# Reshaping a nanobody against MntR

The surface this nanobody covers on MntR, a bacterial transcriptional regulator, is mostly helical and rich in charge. Glutamates and an aspartate line one stretch, while lysines and an arginine cluster near the end of the chain. The long stems of these side chains offer nonpolar contact as well.

The target sequence is: MSSSLEDYIEAVYSIYIKDNKVKAVDVARRLNVSRASVTEALQKLEQIGLINYGHYGTISVTDDGVKKAKEVIKKHETLSDFFENILGIEHELAEETACKIEHVIDNRILKKLEQHIKNYRLK

The starting nanobody is: EVQLVESGGGLVQPGGSLTLSCAASGFTSSRTPMAWYRQAPGKKRELVAYIYGVVNTDYMDSVKGRFTISRDNAKNSVYLQMNSLRAEDTAVYYCAKPAEGQGGVQEEAMAYWGQGTLVTVSS

Predicted structure:
């Protein structure tokens, strides 16, 4: 799945858990992108089974969509946590860098990073 | 200027449940780790659970499977759902947060503490 689509499923899920419903306009606002770009991305997410994209812009997240969104969020949070709280990188740079790396980091590397963070926190 | 206020403690029978809340104000980074600690009479204060972001959580072995930590960023609040409570869980429960840039959740890393909320598990 492309890095762009990962950002979209993360945004859709984040809005869903906050509001218990998702509208395309909310996704556009959150990602600072055009409504046309959102519509195209939502159609792709539906094609791969991560959302249901109904009439009148009604959006729901499938079980597979929830699993994928949580995976992306976990990668983001692990990276931003490491940069900000363990390496001492200031918040904005840590968040920006995490957003760029989260789509390319190998899960094996991420698991080792997760263990390092846990060890640091519990020492 | 950071303030943490716990609530939700009370008297409950063994096997019962309680939800603790920690309302935060005086705001720092929303990505800072937050933790629950507890102190039973005559015992050292001990870590119960911590959360970073929304999905990154961990628990002490004695509470795994019974307690769930969660976060609502819109309300700037952290929660501890305590199920299957035991007499050993009787303690004052504290919400805590480390200083900015400090990533540890060890007691010594905590810069801000709430006043505590009492949980009594008794027949």
């Amino acid at each position: 799945m492309s890095s762009s689509l990962e950002d979209y499923i993360e945004a859709v899920y984040s809005i869903y858990i906050k509001d218990n419903k998702v509208k395309a306009v909310d996704v556009a606002r959150r990602l600072n992108v055009s409504r046309a770009s959102v519509t195209e991305a939502l159609q792709k997410l539906e094609q791969i089974g991560l959302i249901n994209y109904g009439h009148y812009g009604t959006i729901s997240v499938t079980d597979d969509g929830v699993k994928k969104a949580k995976e992306v969020i976990k990668k983001h949070e692990t990276l931003s946590d490491f940069f900000e709280n363990i390496l001492g990188i200031e918040h904005e740079l840590a968040e920006e860098t995490a957003c760029k790396i989260e789509h390319v980091i190998d899960n094996r590397i991420l698991k080792k990073l997760e263990q390092h963070i846990k060890n640091y926190r519990l020492k | 200027e950071v303030q943490l206020v716990e609530s939700g403690g009370g008297l409950v029978q063994p096997g019962g449940s309680l939800t603790l809340s920690c309302a935060a104000s005086g705001f720092t980074s929303s990505r800072t780790p937050m933790a629950w600690y507890r102190q039973a009479p005559g015992k050292k204060r001990e870590l119960v659970a911590y959360i970073y972001g929304v999905v990154n959580t961990d628990y002490m072995d004695s509470v795994k499977g019974r307690f769930t930590i969660s976060r609502d960023n819109a309300k700037n609040s952290v929660y501890l759902q305590m199920n299957s409570l035991r007499a050993e869980d009787t303690a004052v429960y504290y919400c805590a947060k480390p200083a900015e840039g400090q990533g540890g959740v060890q007691e010594e890393a905590m810069a801000y503490w709430g006043q505590g909320t009492l949980v009594t598990v008794s027949s």

Residues are numbered sequentially along each chain, not by an antibody scheme. All structures here are computer models, and all effects on binding are predicted from them rather than measured.

At the start, the binder's CDR2 loop lies along the target helix bearing I73, K74, E77, S80 and D81, and also forms a salt bridge with target K118. CDR1 reaches target H91, E95 and R121, while CDR3 meets target N85 and the stretch from Y120 to K123. Each variant is compared with the baseline, meaning the best design so far.

## 1. Y50Q

What happens when Y50Q puts a flexible amide in place of an aromatic ring in CDR2?

Predicted affinity decreases, and the starting design remains the baseline. Binder Y50 rests against target R121, and aromatic rings are good partners for arginine's flat head and long stem. Glutamine probably offers less support, although the variant cannot be placed reliably enough to read its contacts.

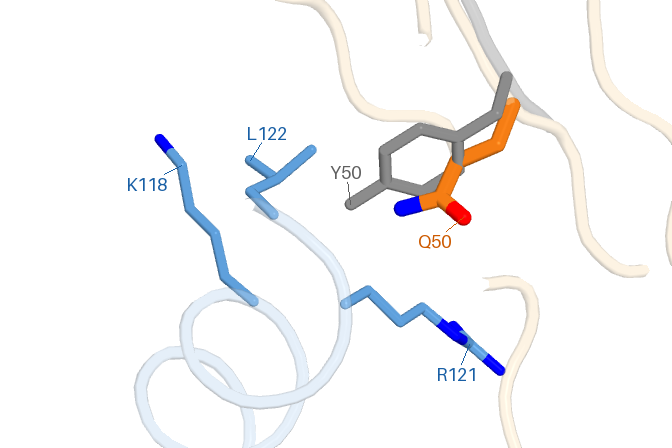
Y50Q is shown with the old side chain gray, the new one orange, and target K118, R121 and L122 blue. Here and below, any dashes link polar atoms that lie close in one sampled model; a bond that most other predictions lack is treated as absent in the text.

## 2. V55D

How does the design respond to V55D, which adds a negative charge to CDR2?

Computed binding goes down sharply, so valine stays. Binder V55 lies against target I73 and K74 while its backbone hydrogen-bonds to target E77. The variant has no dependable bound model, but aspartate plausibly sacrifices nonpolar contact and repels E77, despite the lysine nearby.

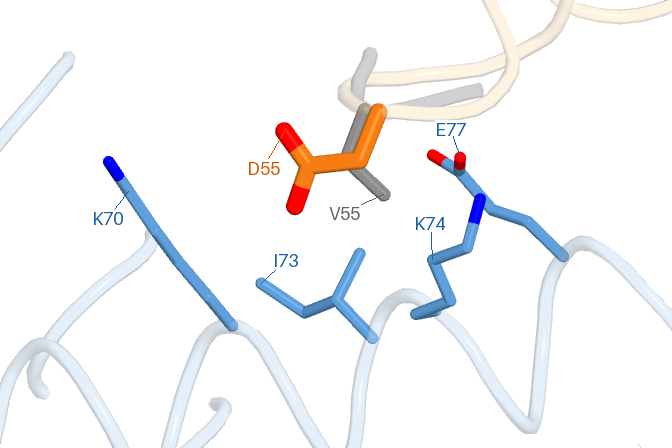
V55D is overlaid on the earlier design's pose beside target K70, I73, K74 and E77.

## 3. P33I

Does it matter if P33I exchanges a CDR1 proline for isoleucine?

Predicted affinity increases, making this the new baseline. Both residues touch target R121, but isoleucine's larger, branched side chain may fit the arginine better. Removing proline's backbone constraint could also let the loops settle differently, and binder N56 does gain close contact with target K74.

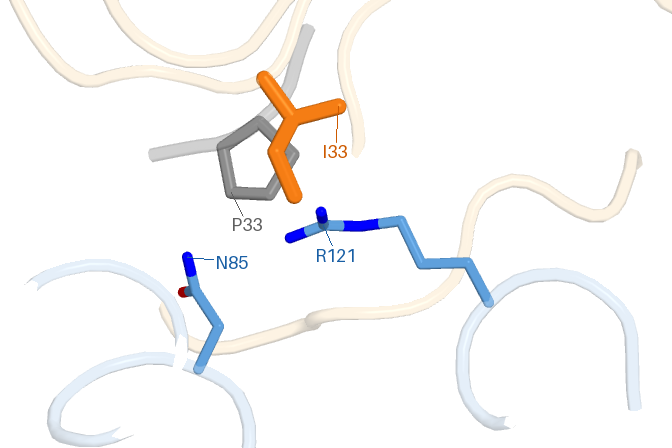
P33I appears with target N85 and R121.

## 4. G104Q

What follows when G104Q gives a CDR3 glycine a long polar side chain?

The swap is predicted to be helpful and is carried forward. Glycine only grazes target Y120 and R121, whereas glutamine lies against both and hydrogen-bonds to the Y120 backbone. Binder Q106 also gains a hydrogen bond to the backbone of target L122. The likely benefit is a closer fit around the end of the helix.

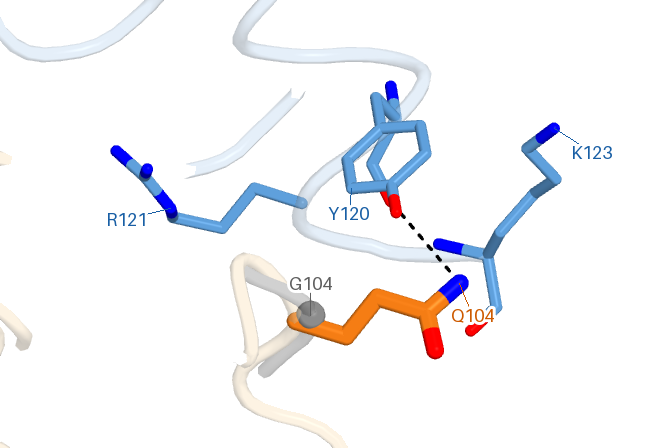
G104Q is drawn beside target Y120, R121 and K123.

## 5. N56W

What does N56W do by placing a bulky indole ring in CDR2?

Computed binding is about the same, and the baseline keeps asparagine. The binder's N56 side chain hydrogen-bonds to target K74 and E77. Tryptophan gives up those bonds, retains the backbone bond to E77, and spreads across target K74, T78, E114, I117 and K118. Binder Y52 meanwhile loses its hydrogen bond to target E84. Broader packing seems to offset the lost polar contacts.

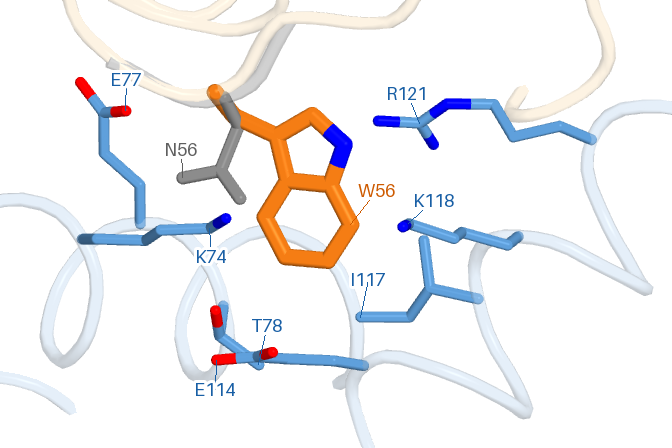
N56W is shown among target K74, E77, T78, E114, I117 and K118.

## 6. I33V, V54G, D58G and M110F

How do three smaller side chains, from I33V, V54G and D58G, fare alongside M110F in CDR3?

The variant is far inferior by the score and is dropped. Binder G58 cannot keep aspartate's salt bridge to target K118. Binder R31 loses its bridge to target E77, and binder Y52 loses hydrogen bonds to target D81 and E84.

Binder V33 still meets target R121 and adds N85, G54 keeps its backbone bond to target E77, and position 110 remains without lasting contact. New packing elsewhere, against target H91 and L122, apparently cannot repay the polar losses, though no single swap can be blamed.

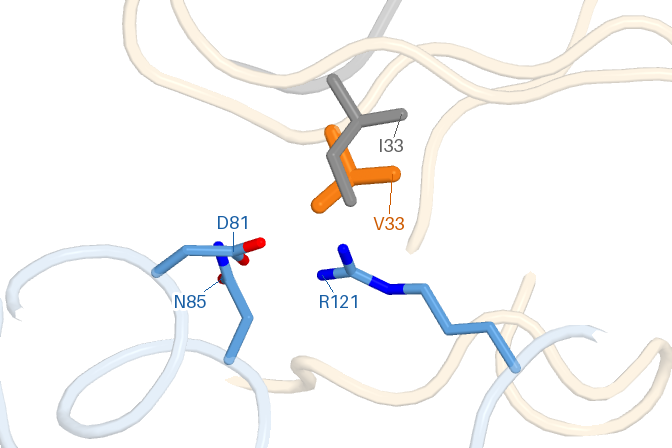
I33V appears beside target D81, N85 and R121.

## 7. G101N

Does adding a small amide to CDR3 through G101N change the prediction?

The swap is predicted to be harmless but brings no clear gain, so it is not adopted here. Binder G101 only brushes target E84 and N85, while asparagine hydrogen-bonds to the E84 backbone. Such a bond may be worth little if it merely replaces bonds to water.

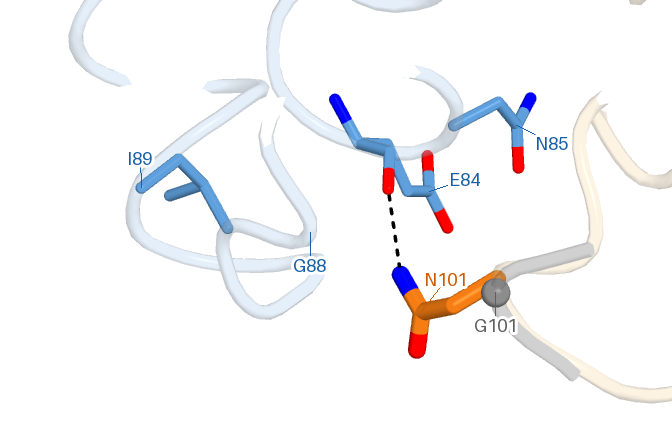
G101N is drawn with target E84, N85, G88 and I89.

## 8. V54N, N56Q, Q102S and V105Y

What comes of combining V54N and N56Q in CDR2 with Q102S and V105Y in CDR3?

Predicted affinity decreases steeply, and the baseline stands. In that baseline, binder V54 and N56 bond to target E77, V105 holds target R121 through packing and a backbone bond, and Q102 hardly reaches target N85. A longer amide at 56 or a bulky ring at 105 could upset these fits, but the variant's placement is too uncertain to tell.

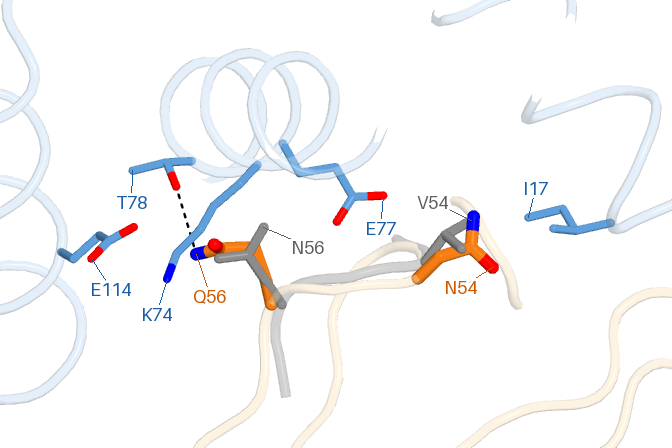
N56Q and V54N are shown with target I17, K74, E77, T78 and E114.

## 9. I33W, Y52K, G103K and V105Q

How does the interface take I33W and V105Q together with two new lysines, Y52K and G103K?

Computed binding goes down a long way, and none of the swaps is kept. Binder Y52 normally nestles against target E77, S80 and D81, while I33, G103 and V105 all engage target R121. Lysine might seem suited to the acidic stretch, but it cannot reproduce tyrosine's shape. With no trustworthy bound arrangement, disruption of either patch remains an inference.

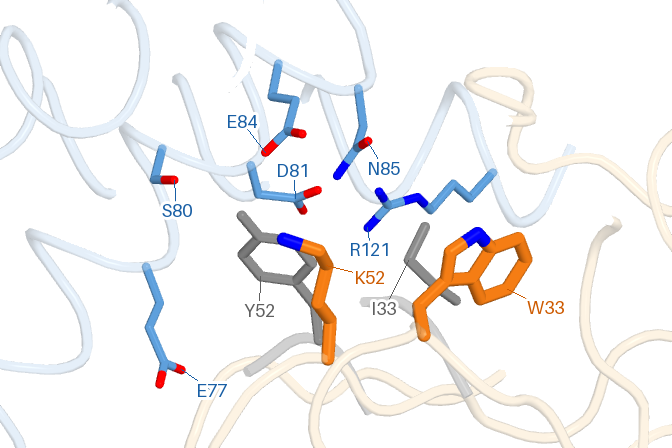
Y52K and I33W appear with target E77, S80, D81, E84, N85 and R121.

## 10. I33H, N56K, G103S and Q106D

What if I33H, N56K, G103S and Q106D place new polar or charged groups in all three loops?

The set is predicted to be very harmful and is discarded. It alters binder I33 and G103, which contact target R121, along with N56, which bonds to target K74 and E77, and Q106, which bonds to the target's chain end. A lysine at 56 could repel target K74, but the modelling yields no convincing complex in which to check.

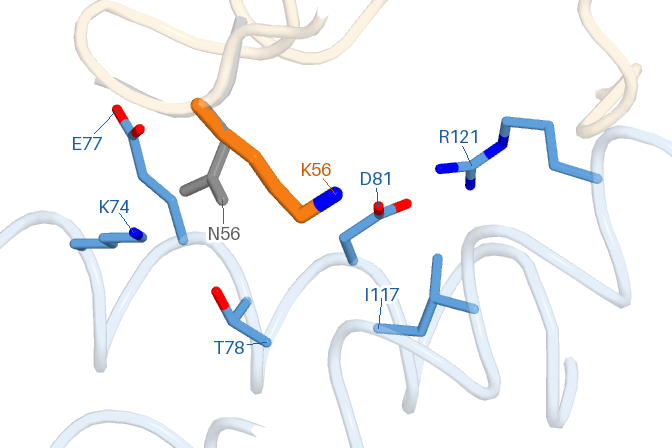
N56K is drawn among target K74, E77, T78, D81, I117 and R121.

## 11. R31Y, Y52K, V54W and N56Y

Where does the prediction go when R31Y, V54W and N56Y add aromatic rings and Y52K removes one?

Predicted affinity decreases greatly, leaving the baseline in place. Tyrosine cannot form binder R31's salt bridges to target E77 and E95, and the swaps also replace binder Y52 and N56, whose side chains hydrogen-bond to the acidic helix. The new contacts cannot be read with confidence, so the cause stays unresolved.

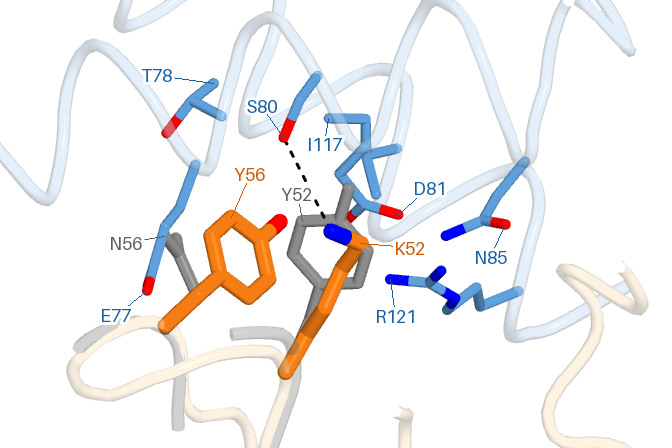
Y52K and N56Y are shown near target E77, T78, S80, D81 and I117.

## 12. R31N, N56W, G101N and Q106D

What happens when N56W and G101N return in the company of R31N and Q106D?

This variant is superior by the score, and all four swaps enter the baseline. Binder W56 covers target K74, E77, T78, E114, I117 and K118, now with a hydrogen bond to T78. Binder N101 bonds to the backbone of target E84, and V105 gains contact with target L122.

Much is also lost. Binder N31 and D106 only skim the target, giving up salt bridges and hydrogen bonds. Binder D58 loses its bridge to target K118, and Y52 its bond to target E84. Since N56W and G101N are each neutral alone, the gain may depend on the combination or on the other swaps. The contacts do not settle which.

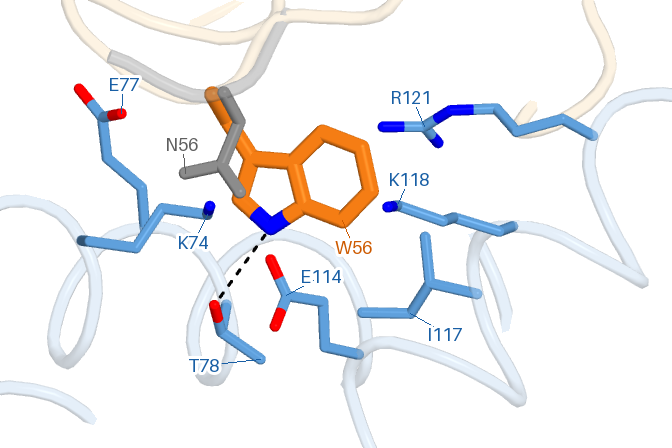
N56W appears among target K74, E77, T78, E114, I117 and K118.

## 13. I33D

How does an acidic side chain fare near target R121 when I33D is made alone?

Computed binding goes down drastically, so isoleucine is retained. Binder I33 leans on that arginine through nonpolar contact. Aspartate could in principle form a salt bridge, but it is costly to strip of water and may be repelled by target D81. These are inferences, as the variant finds no reliable placement.

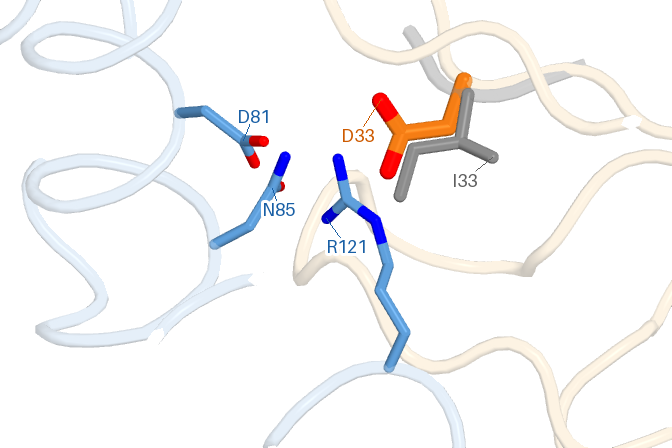
I33D is overlaid on the earlier design's pose with target D81, N85 and R121.

## 14. S30K, N31R, I33N and G103L

What results from rewriting CDR1 with S30K, N31R and I33N while adding G103L in CDR3?

The variant is markedly inferior by the score and is set aside. Binder R31 bonds to target H76 and E95, L103 lies against target N85, I86, Y120 and R121, and K30 makes no stable contact. However, N33 scarcely reaches target R121, and position 103 loses its backbone bond to it. Binder Y52 trades its bonds to target S80 and D81 for contacts with N85 and R121. The added contacts may come at the price of a shifted central fit.

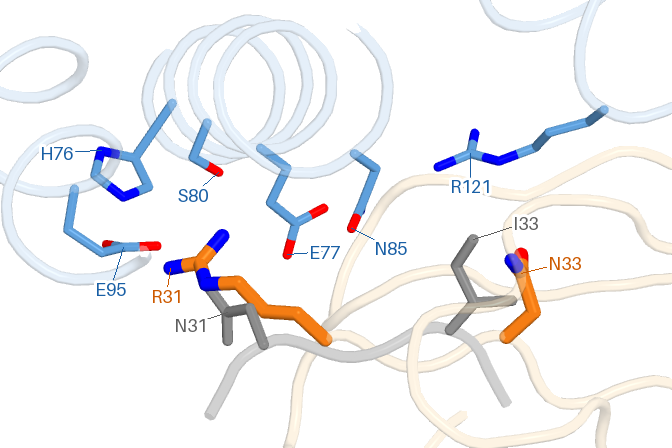
N31R and I33N are drawn with target H76, E77, S80, N85, E95 and R121.

## 15. N31H, I33V, D58S and N101F

How do N31H and I33V in CDR1 combine with D58S in CDR2 and N101F in CDR3?

Predicted affinity decreases, and the baseline holds. Binder H31 gains contact with target H91 and E95, and Q104 regains its bond to the backbone of target Y120. Against that, the shorter V33 nearly loses target R121, and F101 lacks asparagine's bond to target E84. These losses seem to outweigh the gains, while D58S removes only a faint contact with target K118.

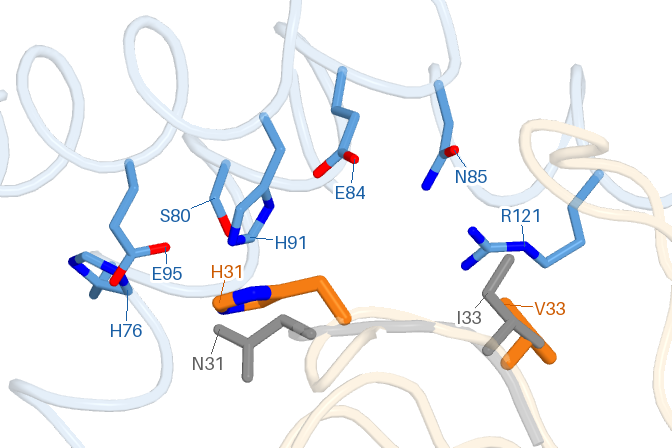
N31H and I33V appear with target H76, E84, N85, H91, E95 and R121.

## 16. N31R, V54E, W56N and Q104L

What if N31R and W56N restore two starting residues while V54E and Q104L introduce new ones?

Together they are predicted to be strongly harmful and are not kept. Binder R31 recovers salt bridges to target E77 and E95. Binder N56 bonds again to target K74 and E77 but lacks tryptophan's reach to E114, I117 and K118. Binder E54 keeps its backbone bond yet brings a like charge close to target E77, and L104 touches target Y120 without R121. Repulsion and lost packing could both contribute.

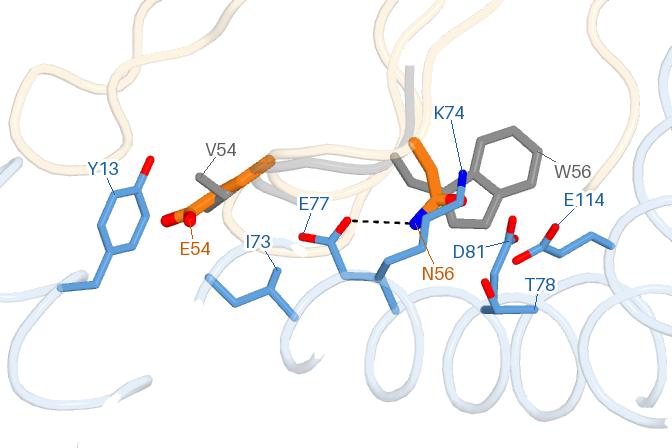
W56N and V54E are shown with target I73, K74, E77, T78, D81 and E114.

## 17. Y52N

What is the effect of Y52N, which exchanges one hydrogen-bonding CDR2 side chain for a smaller one?

Computed binding goes down heavily, and tyrosine stays. Binder Y52 rests on target E77 and D81 and hydrogen-bonds to S80 and the D81 backbone. Asparagine manages only a bond to D81. This isolated swap suggests that the site needs the ring's surface and reach as well as a polar group.

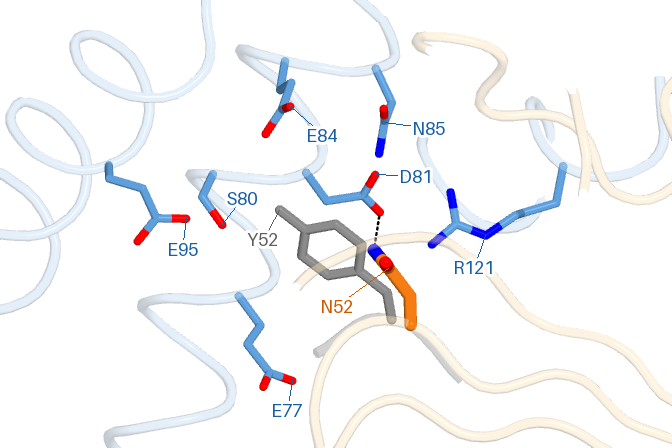
Y52N is drawn beside target E77, S80, D81, E84 and N85.

## 18. Y52T, G53H, V55S and Q104I

How does the design fare with Y52T, G53H and V55S in CDR2, plus Q104I in CDR3?

Predicted affinity decreases substantially, so the baseline is unchanged. The swaps remove binder Y52's ring, shrink V55 where it meets target K70, I73 and K74, and replace Q104 against target Y120 and R121. Histidine also adds bulk where binder G53 just grazes target E77. A poorer CDR2 fit is plausible, though no bound arrangement is certain enough to show it.

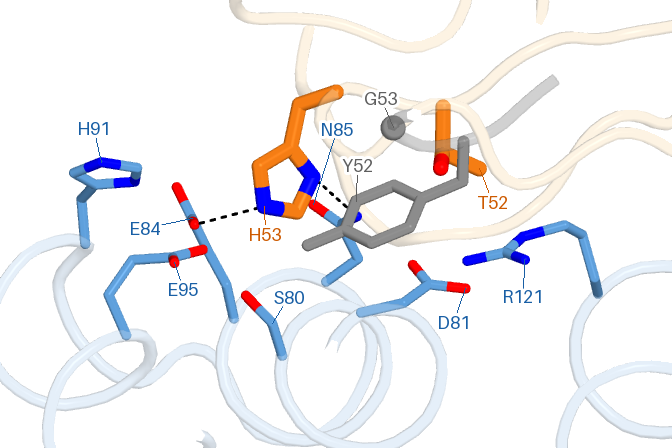
Y52T and G53H appear with target S80, D81, E84, N85, H91 and E95.

## What the predictions favor on MntR

The best design is variant 12, which carries R31N, P33I, N56W, G101N, G104Q and Q106D. Its predicted binding is far better than the starting design's, and its interface is modelled with moderate confidence.

Its sequence is: EVQLVESGGGLVQPGGSLTLSCAASGFTSSNTIMAWYRQAPGKKRELVAYIYGVVWTDYMDSVKGRFTISRDNAKNSVYLQMNSLRAEDTAVYYCAKPAENQGQVDEEAMAYWGQGTLVTVSS

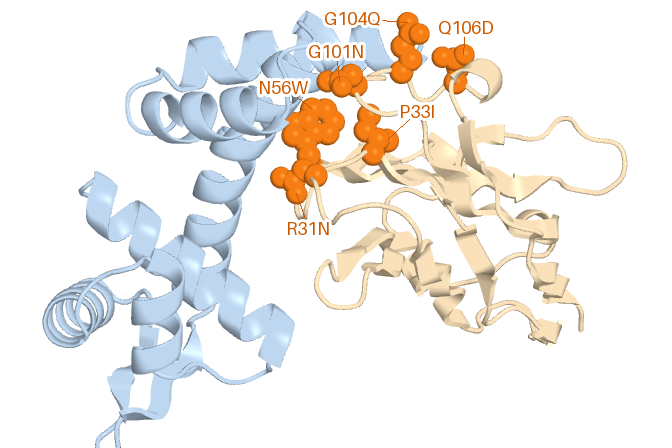
The final complex shows the target in pale blue and the binder in pale orange, with side chains that differ from the start as orange spheres.

Along the target helix around E77, the predictions favor tyrosine at binder position 52, a nonpolar residue such as valine at 55, and a backbone at 54 to 56 that can hydrogen-bond to E77. Position 56 accepts either asparagine's polar bonds or tryptophan's broad reach toward target I117 and K118. Tryptophan there and asparagine at 101 belong to the best combination, though neither helps alone.

Around target R121, the predictions favor close packing: tyrosine at binder position 50, isoleucine at 33 and glutamine at 104, each supported by a single swap. Binder G103 and V105 add backbone bonds, but neither is tested separately. The salt bridges of binder R31 and the chain-end bonds of Q106 are dispensable in the best combination.

The models argue against aspartate at binder positions 33 or 55 and against replacing the rings at 50 or 52 with amides. Although this surface is highly charged, it appears to reward side chains that fit closely against its charged residues more than ones that simply carry the opposite charge.